The target is RNA-free ribonuclease P from Thermococcus kodakarensis.

Target sequence: MKFVLDTSIFVNPEVRKNFGDNPTEAMKTFLSYAEKLFGKVEFYMPPGIYREVMHFVDSEELRPAIELYIIKKPPNVHELKIPAFVVYELIEDIRRRIDKGLRVAEKAVRESVLDTDNVDNIIQKLRRNYRRALREGIVDSKEDFELILLAMELDATIVSADVGILTWAQKMGIKWVDSSVFREVLEGLVEKLEGKNL

Starting minibinder sequence: HMTMEEFKKQMRDLFKKGKVSRKKLRDFFRDFMKKIGQEDGFEDFSEDMLNDISDYFGSDEFEENDMIDVEYYFYYYFRPVLIDYFDHPNR

Backbone model:
Amino acid sequence: MKFVLDTSIFVNPEVRKNFGDNPTEAMKTFLSYAEKLFGKVEFYMPPGIYREVMHFVDSEELRPAIELYIIKKPPNVHELKIPAFVVYELIEDIRRRIDKGLRVAEKAVRESVLDTDNVDNIIQKLRRNYRRALREGIVDSKEDFELILLAMELDATIVSADVGILTWAQKMGIKWVDSSVFREVLEGLVEKLEGKNL
Amino acid sequence: HMTMEEFKKQMRDLFKKGKVSRKKLRDFFRDFMKKIGQEDGFEDFSEDMLNDISDYFGSDEFEENDMIDVEYYFYYYFRPVLIDYFDHPNR
């Protein structure tokens, strides 16, 4: 059984509290489950996600366990194939962002005609709204898409709290677990492992 | 170039002086983003970020124990820029 882990398990305050009061304690708690499941369950992170988590975790003391129980692996982007509908969804998302950006620019032009003494503030507002329009979408970063690709490559279950990532997993038929219930999943796996010899 | 550890030290120093107001927090993050050439990007999302922080804590003033989660919201809102900056120190 294989899991691909997102940052939210360890660092998102609304999700992380299931594992600990801070990211370092959350990582300690996770590693206690990973130790018990060693040899039966594998835990993966793309290198970019791993670096993000390590920004928040005081890793000096935990380093040996992290290196042992968390497998850093990039997706094999040169050989992995994706369903054609992924390209269709990306094209539609890009078109929506471009169209929204155009509407923001049109609004700024209309405002500048009505208030010619305030052009600098209108330009600042235009920049802000344009960047927001371009940020909206299903996939916001390369790192998030690497999670999806790695899970496809490994036939692994994604663990995340990000709606965009989980939406992609659902569309692609990738198994997923919401980060908010992941501790309960780990507990169930440990109980199953320890109880199977009884 | 500032490392993540140096940034965290500056945040700790900010919070050791007492409670941190929403305005002080904004100014601290703005100054950092300005130093790394990202002031315009910061201004686009800074109020959304500060609203989420204030909503999460139920307050516009923040304490030392809040610091790690305040840092998370900053990182969440500016993630692509901060990853690029901290992970590529020779740029």
């Amino acid at each position: 059984m294989k899991f691909v882990l997102d940052t939210s398990i360890f660092v998102n305050p609304e999700v992380r509290k299931n594992f600990g009061d801070n990211p370092t304690e959350a990582m300690k708690t996770f590693l206690s489950y990973a130790e018990k499941l060693f040899g039966k369950v594998e835990f993966y992170m793309p290198p970019g996600i791993y670096r993000e988590v390590m920004h928040f975790v005081d890793s000096e003391e935990l380093r040996p366990a992290i290196e042992l129980y968390i497998i850093k692996k990039p997706p094999n982007v040169h050989e992995l194939k994706i369903p054609a509908f992924v390209v269709y969804e990306l094209i539609e998302d890009i078109r929506r962002r471009i169209d929204k950006g155009l509407r923001v620019a049109e609004k700024a032009v209309r405002e500048s005609v009505l208030d010619t003494d305030n052009v600098d503030n209108i330009i600042q507002k235009l920049r802000r709204n344009y960047r927001r329009a371009l940020r909206e979408g299903i996939v916001d970063s390369k790192e998030d898409f690497e999670l999806i690709l790695l899970a496809m490559e490994l036939d692994a279950t994604i663990v995340s709290a990000d709606v965009g990532i989980l939406t992609w997993a659902q569309k692609m038929g990738i198994k997923w677990v919401d980060s908010s219930v992941f501790r309960e999943v780990l507990e169930g796996l440990v109980e199953k492992l320890e109880g199977k010899n009884l | 170039h500032m490392t993540m550890e140096e940034f965290k030290k500056q945040m700790r120093d900010l919070f050791k002086k007492g409670k941190v107001s929403r305005k002080k927090l904004r100014d601290f993050f703005r100054d950092f983003m300005k130093k790394i050439g990202q002031e315009d990007g910061f201004e686009d999302f800074s109020e959304d970020m500060l609203n989420d922080i204030s909503d999460y804590f139920g307050s516009d003033e923040f304490e030392e124990n809040d610091m790690i989660d305040v840092e998370y919201y900053f990182y969440y809102y500016f993630r692509p820029v901060l990853i690029d900056y901290f992970d590529h120190p020779n740029r």

Every structure and binding outcome here is a computed prediction, not a measurement.

## Round 1: position 45

The first replacement is F to Q at position 45, in binder helix 3, where F45 lies against target R131, R132 and R135. Predicted binding remains comparable, so the starting design stays as the reference, the best design so far. Q45 touches only R131, suggesting that the ring's wider contacts add little.

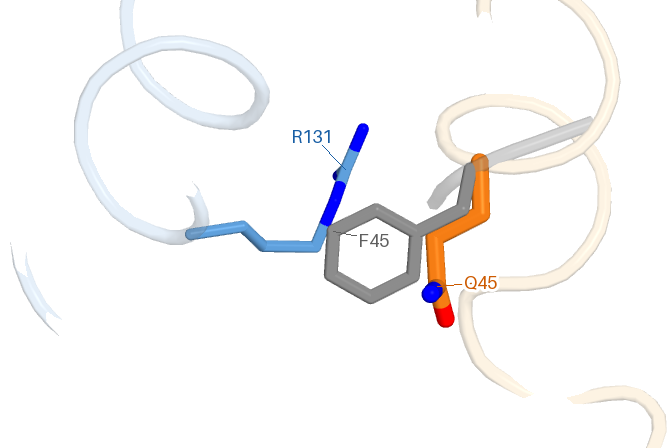
F to Q at position 45 near target R131, with the old binder overlaid on the new pose: old side chain gray, new orange, target blue. Here and below, any dashes link polar atoms that lie close in one sampled model; the text goes by what most predictions agree on, which may be fewer bonds.

## Round 2: positions 4, 73 and 87

This round combines M to Q at position 4, Y to N at position 73 and D to H at position 87. On the target, M4 touches H55, Y73 grazes P13 and E14, and D87 forms a salt bridge with R51. Were the binder to take these on, the predicted result would be weaker binding. H87 hydrogen-bonds to R51 but lacks the negative charge, a possible cost that cannot be separated from the other replacements.

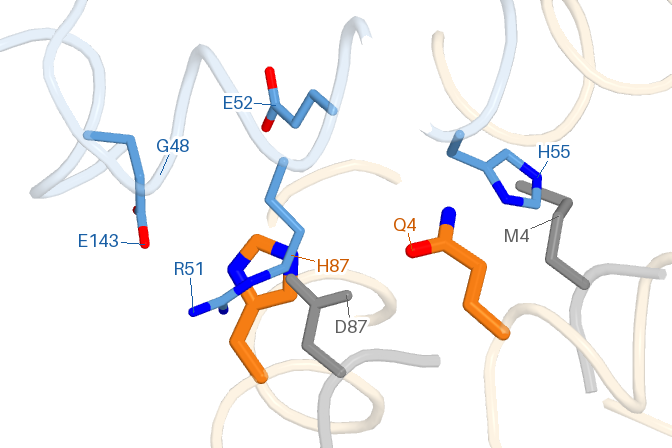
D to H at position 87 and M to Q at position 4, near target R51 and H55.

## Round 3: position 68

I to L at position 68 alters a helix 4 residue resting on target P23. Against the reference, it likely ties on predicted binding. Leucine only brushes target P23 and F56, so a snug fit here seems dispensable.

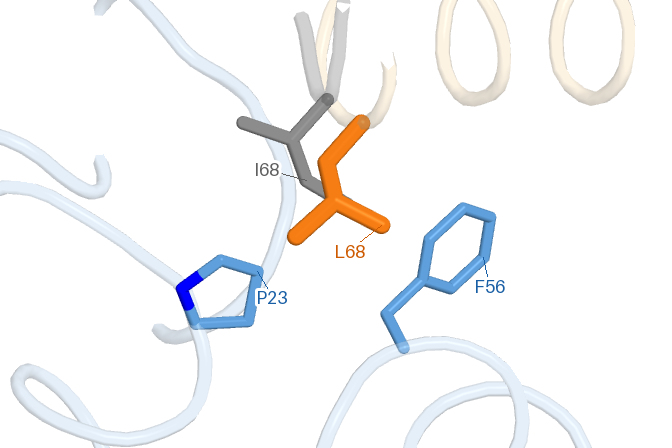
I to L at position 68, beside target P23 and F56.

## Round 4: position 8

K to S at position 8 shortens a helix 1 side chain that hydrogen-bonds to the backbone of target H55. This variant is predicted to be a far weaker binder. It has no reliable modeled placement, but serine is plausibly too short to reach that backbone.

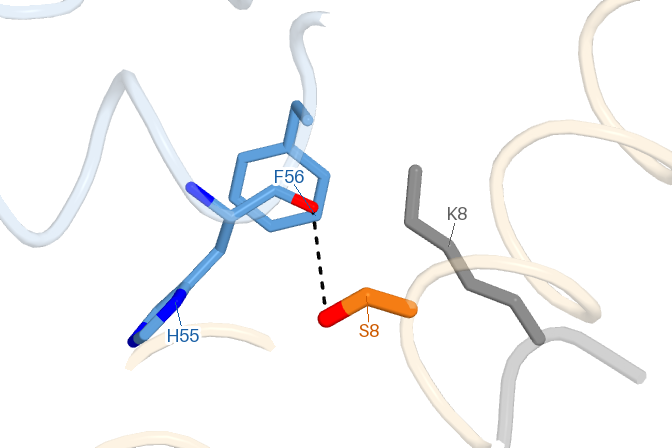
K to S at position 8, with target H55 and F56.

## Round 5: positions 40, 56 and 73

The replacements are D to R at position 40, Y to L at position 56 and Y to A at position 73. D40 grazes target R127, while Y56 and, faintly, Y73 touch target P13 and E14. On this prediction, binding would be far weaker. The binder's placement becomes uncertain; losing two rings or bringing positive charge toward R127 could each contribute.

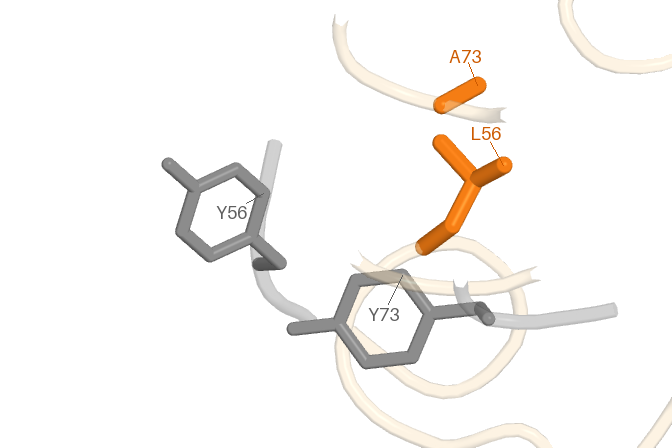
Y to L at position 56 and Y to A at position 73, with the old binder overlaid on the new pose.

## Round 6: position 56

Y to W at position 56 enlarges the binder ring covering target P13 and E14. If tested, it should come out level with the reference. Tryptophan keeps both contacts, so either aromatic residue appears adequate.

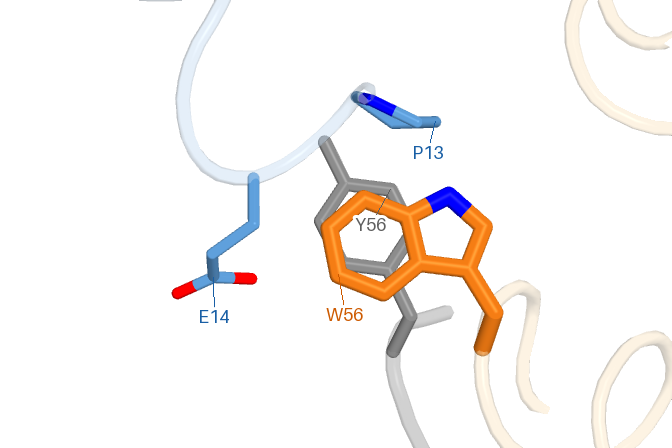
Y to W at position 56, beside target P13 and E14.

## Round 7: position 44

D to E at position 44 lengthens a helix 3 acid paired with target R131. Predicted binding remains comparable. E44 keeps the salt bridge and lies against target R128, suggesting that charge matters more than exact length.

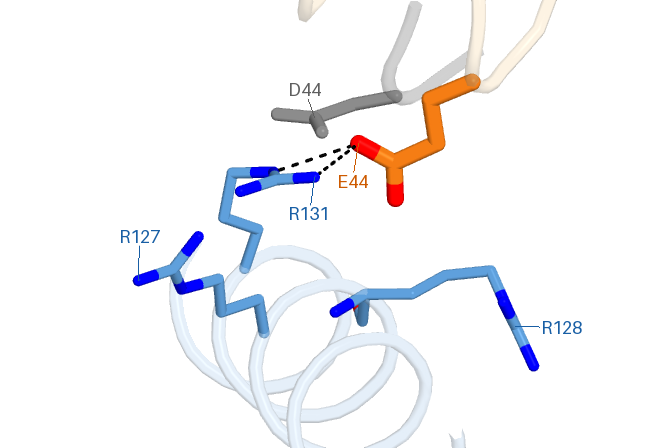
D to E at position 44, with target R127, R128 and R131.

## Round 8: position 44 again

D to W at position 44 exchanges that same partner of target R131 for a large neutral ring. Were the binder to adopt it, predicted binding would probably weaken. W44 touches target R128 and R131 but cannot form a salt bridge, which may be why glutamate fares better.

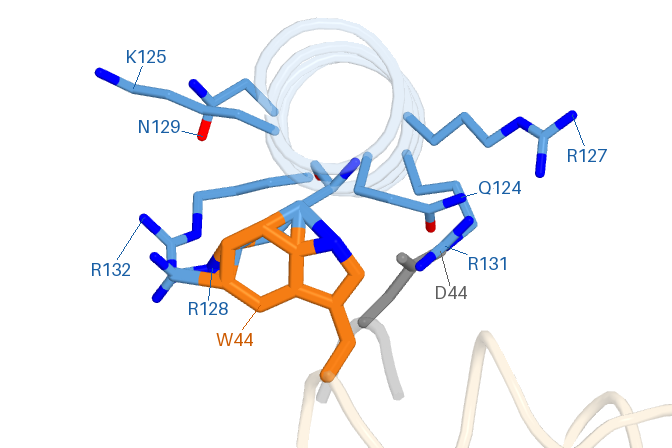
D to W at position 44, with target residues including R128 and R131.

## Round 9: position 45 again

F to E at position 45 puts an acid where the ring meets target R131, R132 and R135. It likely wins slightly on predicted binding, and becomes the reference. The contacts do not explain this: E45 finds no lasting partner, and binder D44 and D48 lose their salt bridges. General attraction to the arginine-rich surface is one possibility.

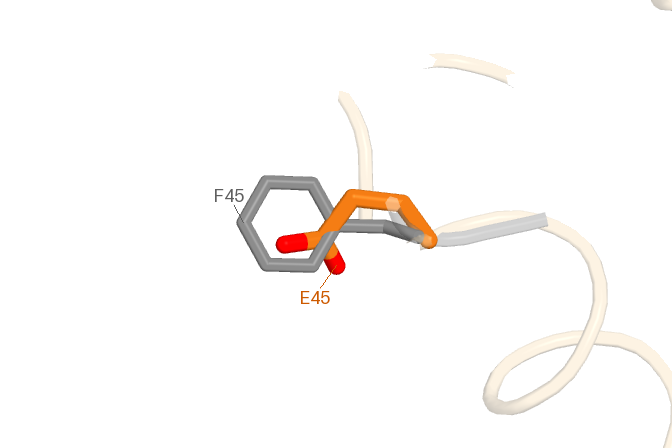
F to E at position 45, with the old binder overlaid on the new pose.

## Round 10: position 4

M to Y at position 4 changes a helix 1 contact with target H55. This variant is predicted to be a far stronger binder and becomes the reference. Y4 still rests on H55, while binder Y76 gains a hydrogen bond to target T7 and contact with V11, and binder D44 again pairs with target R131. The benefit may therefore come partly from a resettled interface.

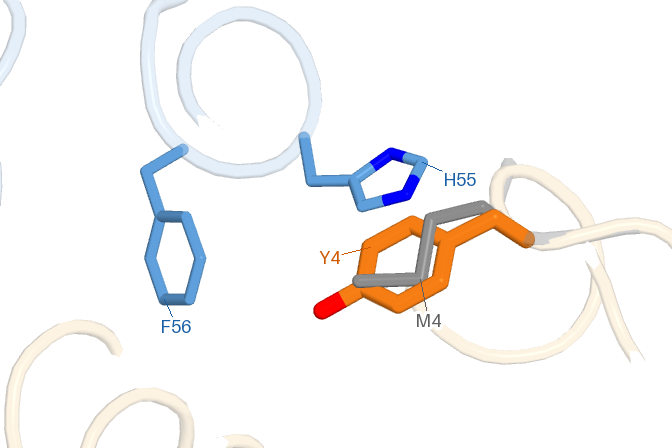
M to Y at position 4 near target H55 and F56, with the old binder overlaid on the new pose.

## Round 11: positions 8, 69 and 72

This round joins K to Q at position 8, D to M at position 69 and Y to N at position 72. On the target, K8 bonds to the H55 backbone, D69 touches P13 and pairs with R16, and Y72 covers V11 through P13, hydrogen-bonding to N12. On this prediction, binding would be far weaker. No dependable complex emerges, and with three polar contacts altered together, the loss cannot be assigned to one.

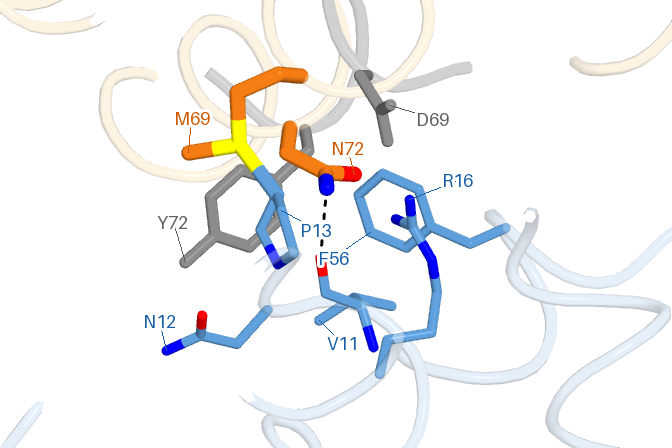
Y to N at position 72 and D to M at position 69, near target V11, N12, P13 and R16.

## Round 12: positions 41, 52 and 75

Next come G to L at position 41, D to E at position 52 and Y to R at position 75. The G41 backbone hydrogen-bonds to target R131, binder D52 has no regular partner, and Y75 lies against target E52, H55 and F56. If tested, the variant should come out far behind the reference. R75 pairs with target E52 but leaves H55, and L41 lacks the backbone bond. The new salt bridges apparently cannot offset the combined losses.

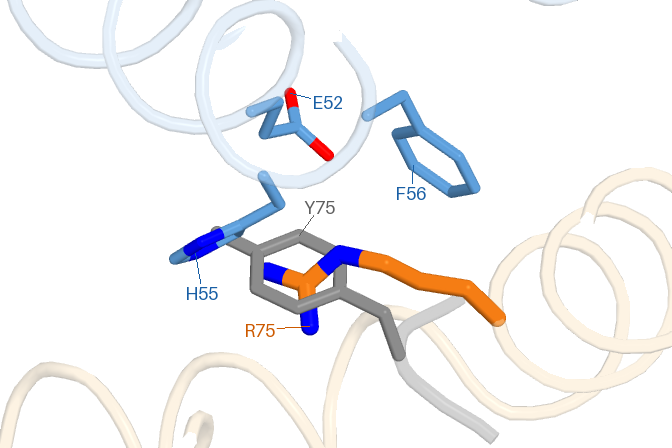
Y to R at position 75, with target E52, H55 and F56.

## Round 13: positions 8, 41 and 76

The replacements are K to L at position 8, G to L at position 41 and Y to K at position 76. The old residues all hydrogen-bond to the target: K8 to H55, G41 to R131, and Y76 to T7 and E52 while touching V11 and F56. Predicted binding deteriorates. L41 rests on R131, but L8 only skims H55 and K76 scarcely reaches target R135. The missing hydrogen bonds and ring contacts may share responsibility.

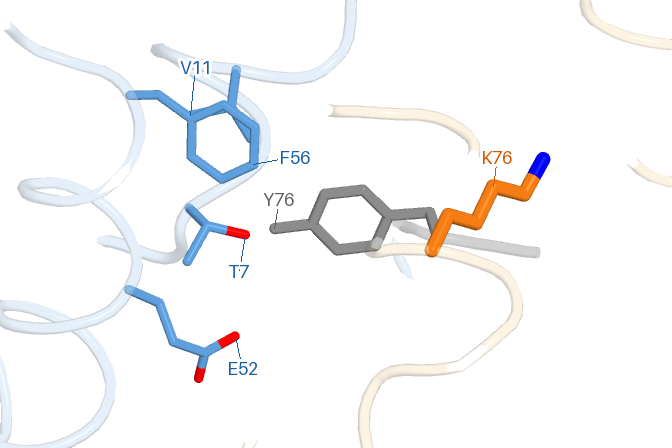
Y to K at position 76, with target T7, V11, E52 and F56.

## Round 14: positions 4, 69 and 91

Y to L at position 4 accompanies D to I at position 69 and R to D at position 91. Y4 touches target H55, D69 meets target P13 and R16, and the binder's terminal R91 has no stable partner. Were the binder to take these on, a large loss of binding would be expected. The modeled arrangement is too uncertain to interpret, though, as in round 11, R16's acidic partner is gone.

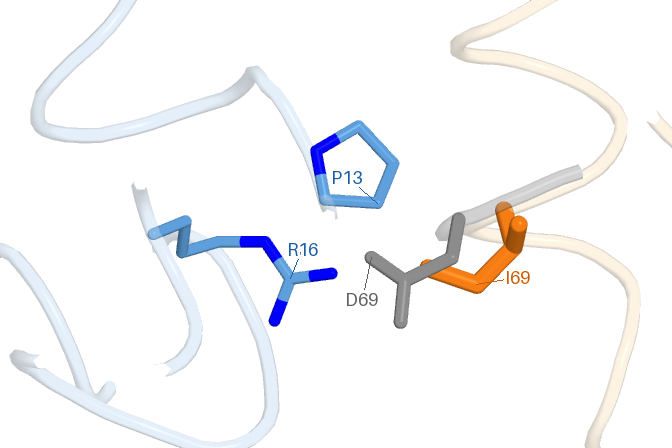
D to I at position 69, with target P13 and R16.

## Round 15: position 71

E to L at position 71 removes a helix 4 charge lying against target F56. Against the reference, it likely ties on predicted binding, and is not kept. Leucine also touches F56, but making this contact more hydrophobic seems to bring little by itself.

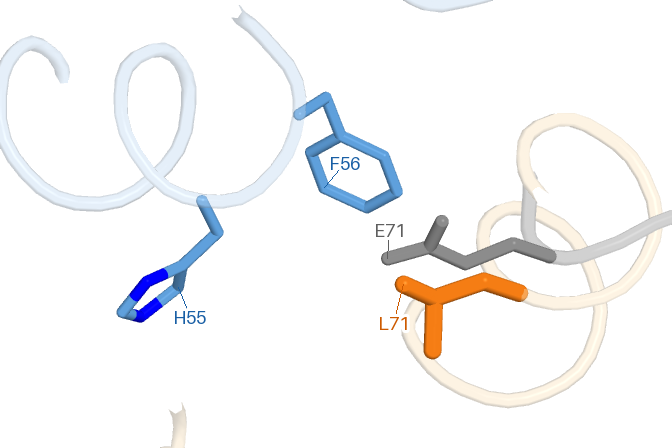
E to L at position 71, beside target H55 and F56.

## Round 16: positions 4, 71 and 75

This round combines Y to M at position 4, E to L at position 71 and Y to W at position 75. On the target, Y4 touches H55, E71 touches F56, and Y75 spans both plus E52. The variant is predicted to be a slightly stronger binder and becomes the reference. All three positions keep those contacts, and W75 adds a hydrogen bond to E52. W75 and L71 may together compensate for giving up Y4, but tryptophan is never tried alone.

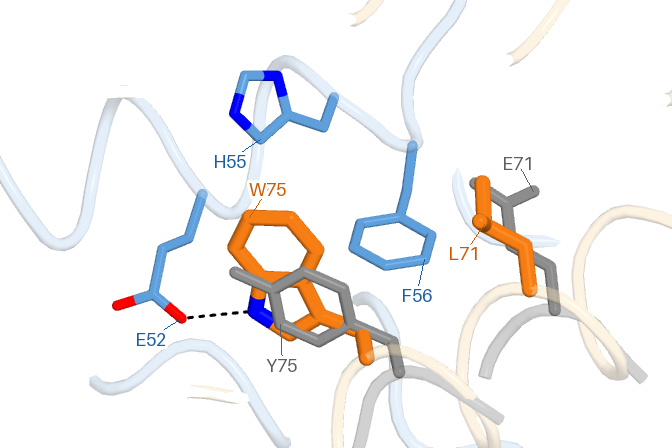
Y to W at position 75 and E to L at position 71, with target E52, H55 and F56.

## Round 17: position 72

Y to Q at position 72 removes the helix 4 ring that covers target V11, N12 and P13 and hydrogen-bonds to N12. On this prediction, binding would be weaker. Q72 bonds to the V11 backbone and touches target P13 and F56, but loses N12. A flexible amide seems a poor substitute for tyrosine's broad face and reach.

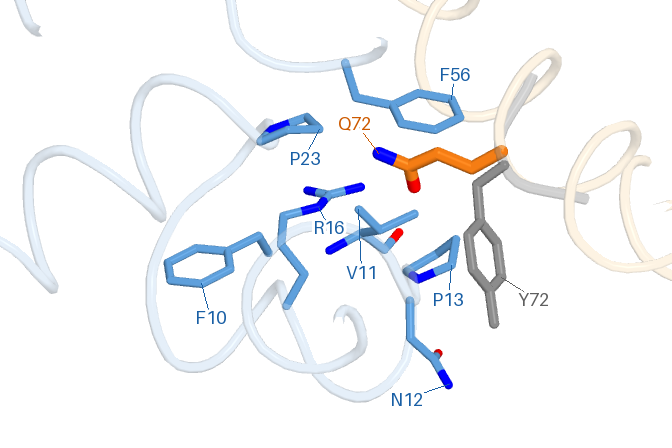
Y to Q at position 72, near target V11, N12, P13 and F56.

## What the target wants

The best design comes from round 16 and is predicted to bind far better than the start. It carries F to E at position 45, E to L at position 71 and Y to W at position 75, with methionine restored at position 4.

Final sequence: HMTMEEFKKQMRDLFKKGKVSRKKLRDFFRDFMKKIGQEDGFEDESEDMLNDISDYFGSDEFEENDMIDVLYYFWYYFRPVLIDYFDHPNR

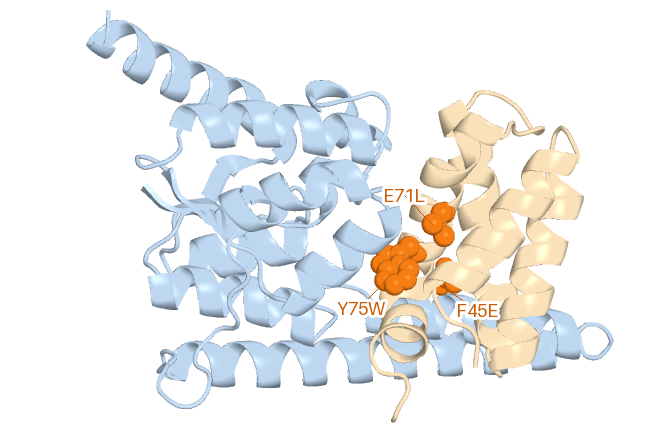
The final complex, with the target pale blue, the binder pale orange and side chains that differ from the start as orange spheres.

The predictions favor aromatic residues along binder helix 4: tyrosine at position 72 over target V11 through P13, tryptophan or tyrosine at 75 against target E52, H55 and F56, and possibly tyrosine at 76. In helix 1, they favor lysine at 8 for reaching the H55 backbone. Tyrosine at 4 helps greatly in one setting, although the best design does without it.

Acids at binder positions 40, 44, 45 and 48 pair with the target's arginines in the final model. Binder D69 pairs with target R16, and binder R79 with target E52 and D144, though neither is varied alone. Binder positions 56, 68 and 71 each tolerate the single replacement tried.

The predictions argue against serine at position 8, glutamine at 72 and probably tryptophan at 44. With less certainty, because the evidence comes from combined replacements, they also discourage removing the acids at 69 and 87 or exchanging the rings at 75 and 76 for positive charges.